# Nanobody recognition of ribonuclease P protein component 2

The target was ribonuclease P protein component 2 from Methanosarcinales: MKILPPTLREKKRYLTVEIMKDGRINRDRFLRALQDSIKDLFGDVGLSETGLRLLHFDGTRAVVRCTPKMVWAVRAGIATITQIDGVKVSVRVIGIGGTVRSVMEKYVETGSENMSLQLLK

The starting nanobody, numbered sequentially along its chain, was: QWQLVESGGGLVQAGGSLRLSCTASGRTFSNLVMGWYRQTAGNEREWVAYIKTGGTTNYADSVKGRFTISRDNAKNTVYLQMNSLKPEDTAVYYCAAFFELDFDPDYTDDAFSWGQGTPVTVSS

Predicted structure:
Amino acid sequence: MKILPPTLREKKRYLTVEIMKDGRINRDRFLRALQDSIKDLFGDVGLSETGLRLLHFDGTRAVVRCTPKMVWAVRAGIATITQIDGVKVSVRVIGIGGTVRSVMEKYVETGSENMSLQLLK
Amino acid sequence: QWQLVESGGGLVQAGGSLRLSCTASGRTFSNLVMGWYRQTAGNEREWVAYIKTGGTTNYADSVKGRFTISRDNAKNTVYLQMNSLKPEDTAVYYCAAFFELDFDPDYTDDAFSWGQGTPVTVSS
């Protein structure tokens, strides 16, 4: 596939999520649960319009990518997940940003609910 | 914290060779897709090569047959062997790390880490 023209590259948004659970959940089950949650709320067209991609999953943290206009839909889909294959879970968004690096650096530096004044600069 | 450090850049005459290295610190390297990119003044970073966790490689058409990417997971190091260098290969070379197995080299915002870059100058 040829490289896309520089003037038409599509902007993306990245979400870092935390998964609280009492069992083990693999990557494919998490991805399917998220896709199904979004489908249940917004239909197949809604899911497709998110451009959803799961970039990283380690069991307790994940990084997903979506279109900027659909961040709210992905957040809603995440918020409604309460179990995956019978394992009770709580899933929350812990970072949103324009690059994977920025969402990872921000949370490593602070580890805090409060955004410090250092992060605002 | 987690860092990528490039080395091996420098000045070389056209037709010559250089070997770039990129060493990761702070995290295990073996589960990452690694890529090399280059940038000239006034232009966006251009993808050069990648190597996936399983060893699968791919190259930009402009370097195919001249450049070879490889990795040594025990040393957390990825290499770019650059042969038959041309003046057009002059750039700052960056390595980048990606999480996702379904990786796309055109989405540089997907990289979670970049090195600081190592300049390469190919004189005619």

Every structure and binding outcome described here came from computation, with no experimental measurement behind it.

1. With arginine in place of both Phe99 and Tyr107 in the nanobody's CDR3 loop, computed binding went down. Phe99 had rested against the target's His56, Val100 and Met104, and Tyr107 against its Lys12 and Arg65. The candidate could not be placed reliably. Charge on a largely nonpolar patch, repulsion from basic residues, or both may have been responsible. The starting design remained the template, the basis for further edits.

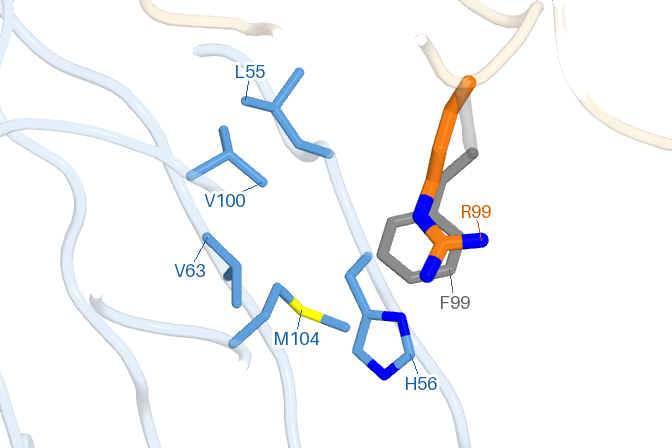
Arginine (orange) in place of Phe99 (gray), with target residues Leu55, His56, Val63, Val100 and Met104 (blue). These views use one predicted model apiece and draw its polar contacts as dashes; only those that persist from model to model count as bonds in the text.

2. Arginine in place of Asp109, with tyrosine in place of Asp110, lowered computed binding. Asp109 had touched the target's Tyr14 and Thr99 and shared a backbone hydrogen bond with its Val100. Asp110 had hydrogen-bonded to the target's Tyr14 and formed a salt bridge with its Arg65. No dependable pose emerged, plausibly because this basic surface favored an acidic loop.

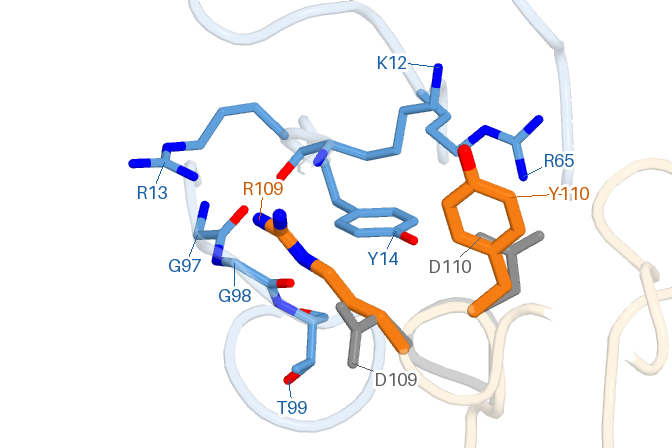
Arginine in place of Asp109 and tyrosine in place of Asp110, overlaid on the template's pose near target Tyr14, Arg65 and Thr99.

3. Isoleucine in place of Phe99 sent computed binding down and left the binding mode uncertain. Both side chains are hydrophobic, so the target's His56, Val100 and Met104 appeared to need something more, perhaps the reach or flat face of the ring.

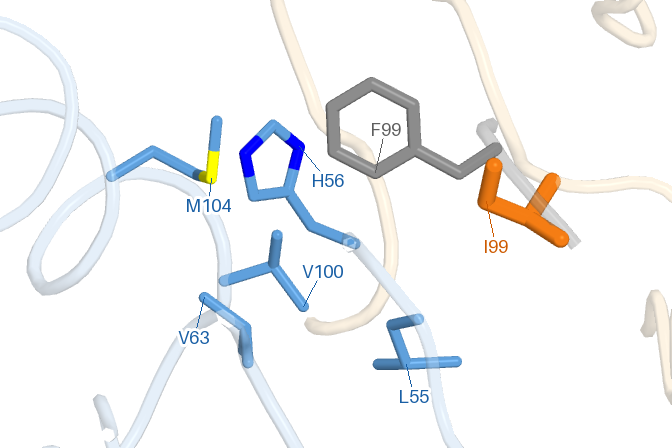
Isoleucine in place of Phe99, beside target His56, Val100 and Met104.

4. The next candidate carried arginine in place of Asp110 and glycine in place of Phe112, and computed binding fell. One edit reversed the charge facing the target's Arg65, while the other removed a ring that had lain against its Val100. Either could explain why the model found no convincing complex.

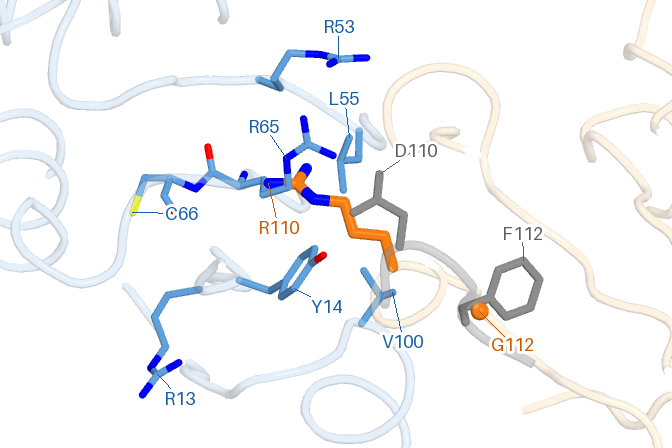
Arginine in place of Asp110 and glycine in place of Phe112, overlaid on the template's pose near target Tyr14, Arg65 and Val100.

5. With tryptophan in place of both Asp106 and Asp110, computed binding went down. Asp106 had only grazed the target's Lys2 and Arg9, whereas Asp110 had engaged its Tyr14, Leu55 and Arg65. Losing the better-connected acid seemed the likelier cause, although the edits were not separated and the new rings could not be located reliably.

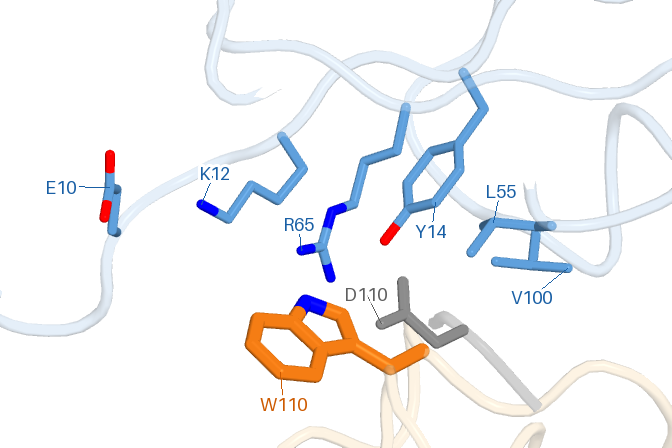
Tryptophan in place of Asp110, near target Tyr14, Leu55 and Arg65.

6. Aspartate in place of Glu100, together with glutamate in place of Asp110, raised computed binding. Neither acid at nanobody position 100 made a lasting contact. Glu110 kept the side-chain hydrogen bond to the target's Tyr14 and the salt bridge to its Arg65, and reached its Val100, while giving up the backbone bond to Tyr14 and the contact with Leu55. As the pose shifted, the nanobody's Asp102 also paired with Arg65, and its Phe99 and Phe112 left Val100. The longer acid may have allowed a better seating, but neither edit was tested alone. Both entered the template.

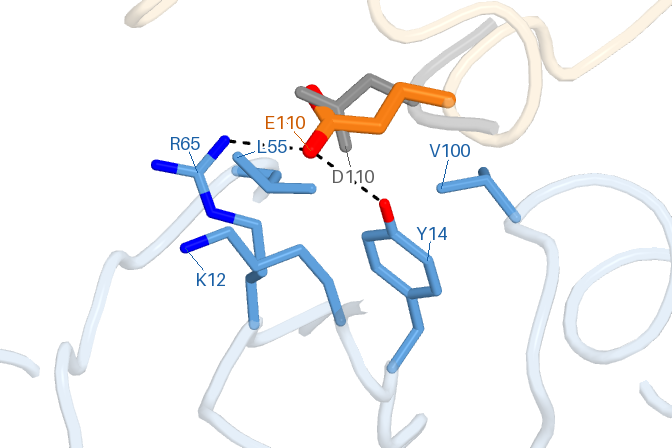
Glutamate in place of Asp110, near target Tyr14, Arg65 and Val100.

7. Methionine in place of both Phe99 and Phe112 brought computed binding down. In the template, these rings had touched the target's His56 and Leu120, respectively. The candidate had no well-defined pose, suggesting that a flexible chain was a poor substitute at one or both sites.

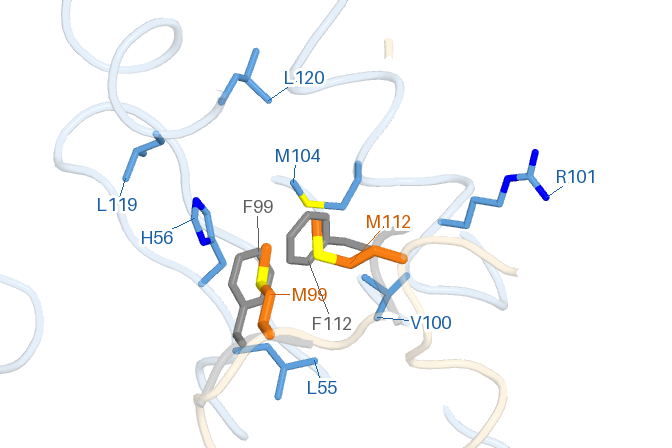
Methionine in place of Phe99 and Phe112, with target His56, Val100, Met104 and Leu120.

8. With tyrosine in place of Asn31 in CDR1, computed binding dropped sharply. Asn31 had hydrogen-bonded to the backbone of Lys121, the last residue of the target chain. A bulky ring probably could not reproduce the small amide's geometry, though the predicted complex was too uncertain to show this.

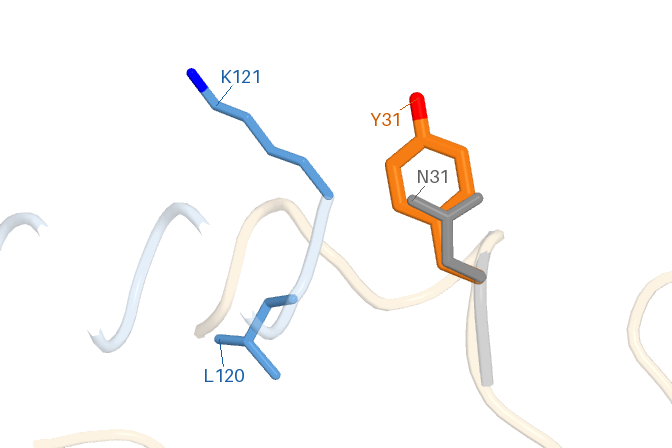
Tyrosine in place of Asn31, overlaid on the template's pose beside target Leu120 and Lys121.

9. Leucine in place of Phe112 sent computed binding up. The ring had leaned on the target's Leu120, whereas leucine settled against its Val100 and Met104. The nanobody's Phe99 also gained contacts with target Val63 and Val100, and its Leu101 with target Arg27. The smaller, branched side chain apparently let the loop fit the hydrophobic patch more closely. This candidate became the template.

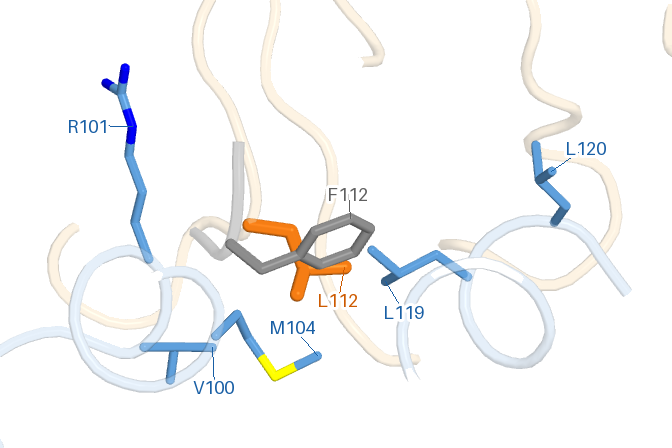
Leucine in place of Phe112, with target Val100, Met104 and Leu120.

10. With aspartate in place of Leu101, computed binding declined. Leucine had lain against the target's Arg27, Leu54 and Leu55. Aspartate kept the Leu55 contact and formed a salt bridge with that arginine, but lost Leu54. The new ion pair seemingly did not repay the lost nonpolar contact and the cost of stripping water from a carboxylate.

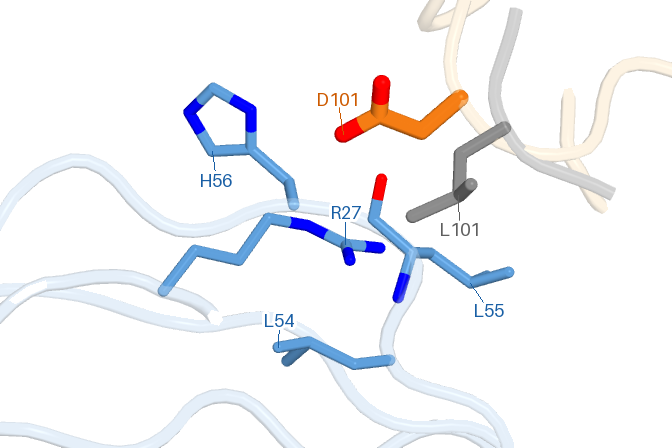
Aspartate in place of Leu101, near target Arg27, Leu54 and Leu55.

11. Methionine in place of the nanobody's own Arg27, in CDR1, left computed binding essentially unchanged. Arginine had rested on the target's Leu120, while methionine only brushed Leu120 and Lys121. Elsewhere, the nanobody's Asp106 gained a backbone hydrogen bond to target Arg9. The changes may have offset each other or mattered little, and the edit was not kept.

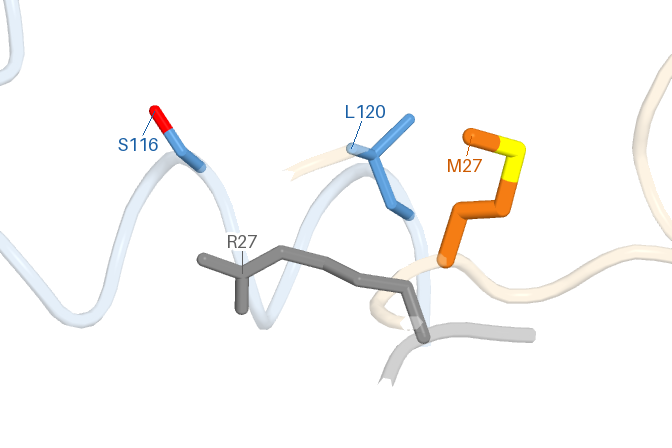
Methionine in place of the nanobody's Arg27, near target Ser116 and Leu120.

12. With glutamate in place of Asp102, computed binding rose. Aspartate had formed salt bridges with the target's Arg53 and Arg65. Glutamate kept only the Arg53 bridge but added contact with target Leu55, while the neighboring Leu101 lost touch with target Leu54. The extra methylene may have improved the fit, although the contacts alone did not clearly explain the gain. The edit joined the template.

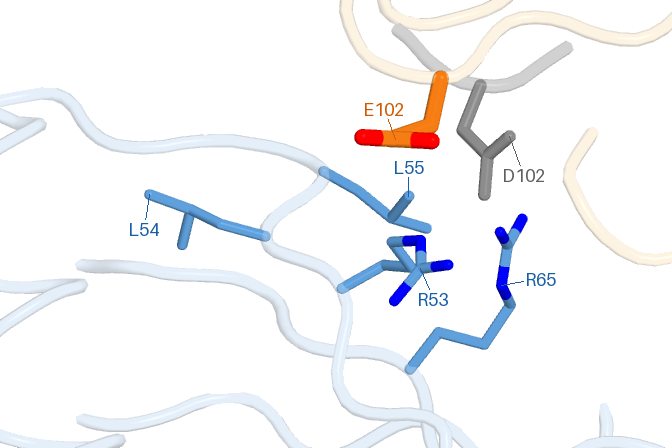
Glutamate in place of Asp102, with target Arg53, Leu55 and Arg65.

13. Tyrosine in place of Phe99 drove computed binding far down. Phenylalanine had nestled among the target's Leu55, His56, Val63, Val100 and Met104, of which tyrosine retained only Leu55 and His56. The nanobody's Leu112 also lost Val100, although its Tyr107 gained contact with target Arg9. The added hydroxyl was probably too polar or too bulky for the nonpolar part of the site.

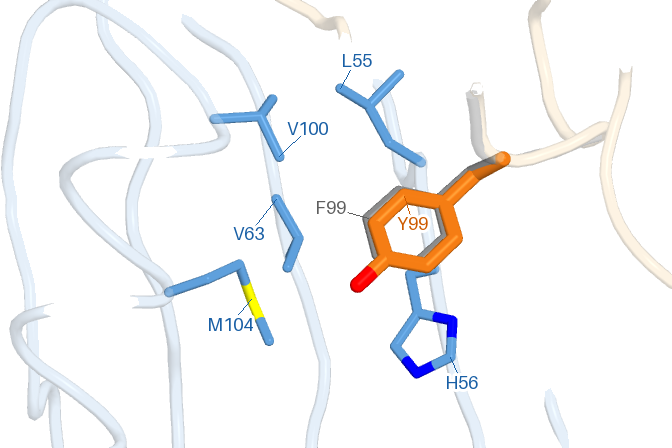
Tyrosine in place of Phe99, with target Leu55, His56, Val63, Val100 and Met104.

14. With arginine in place of Phe99, this time as a single edit, computed binding fell steeply. No trustworthy pose remained. The result was consistent with a high cost for bringing a charge to where the ring had met the target's Val63, Val100 and Met104.

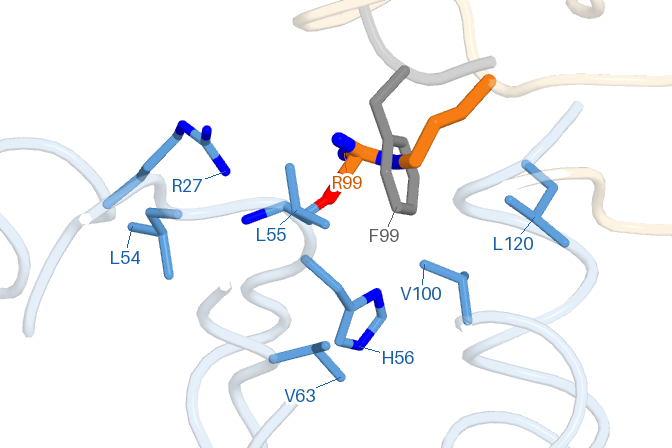
Arginine in place of Phe99, near target Leu55, His56, Val63 and Val100.

15. Asparagine in place of Asp109, with methionine in place of Glu110, took computed binding down by a wide margin, and the pose became unreliable. Asparagine could in principle have kept the backbone bond to the target's Val100, but methionine could not replace the polar bonds from Glu110 to target Tyr14 and Arg65. That pointed toward position 110, without excluding a role for the charge at 109.

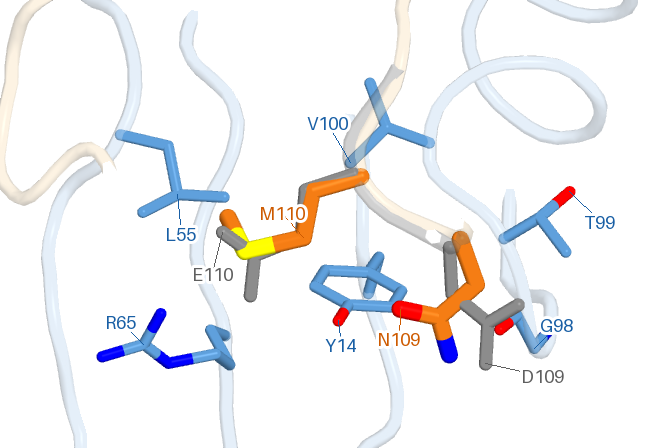
Asparagine in place of Asp109 and methionine in place of Glu110, overlaid on the template's pose near target Tyr14, Arg65, Thr99 and Val100.

The best design was candidate 12, whose computed binding stood far above that of the start. It carried aspartate in place of Glu100, glutamate in place of both Asp102 and Asp110, and leucine in place of Phe112: QWQLVESGGGLVQAGGSLRLSCTASGRTFSNLVMGWYRQTAGNEREWVAYIKTGGTTNYADSVKGRFTISRDNAKNTVYLQMNSLKPEDTAVYYCAAFFDLEFDPDYTDEALSWGQGTPVTVSS

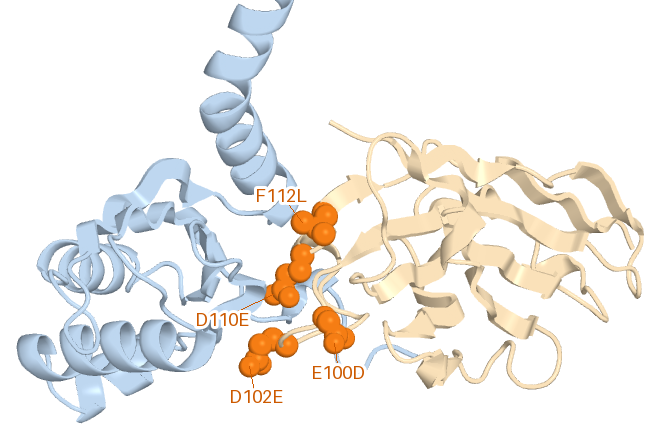
The final complex, with the target pale blue, the nanobody pale orange and the side chains that differ from the start as orange spheres.

In this confidently predicted interface, CDR3 did most of the work, while the framework's Glu44 and Trp47 touched the target's Pro6 and Met1. The predictions favored a hydrophobic center on the nanobody: phenylalanine at 99 for the patch around target Val63, Val100 and Met104, leucine at 112 beside it, and leucine at 101 against target Arg27 and Leu55.

Around that center, they favored acids facing the target's arginines, with Glu102 paired to Arg53 and Glu110 to Arg65 and Tyr14. The nanobody's Asp109 supplied a backbone bond to target Val100, and its Tyr107 lay along target Lys12 and Arg65, though neither was edited alone.

The predictions disfavored isoleucine, tyrosine or arginine at nanobody position 99, tyrosine at 31, aspartate at 101 despite its salt bridge, and every pair of edits that removed the acid at 110. The edits they favored all preserved a side chain's charge or hydrophobic character while adjusting its length or shape.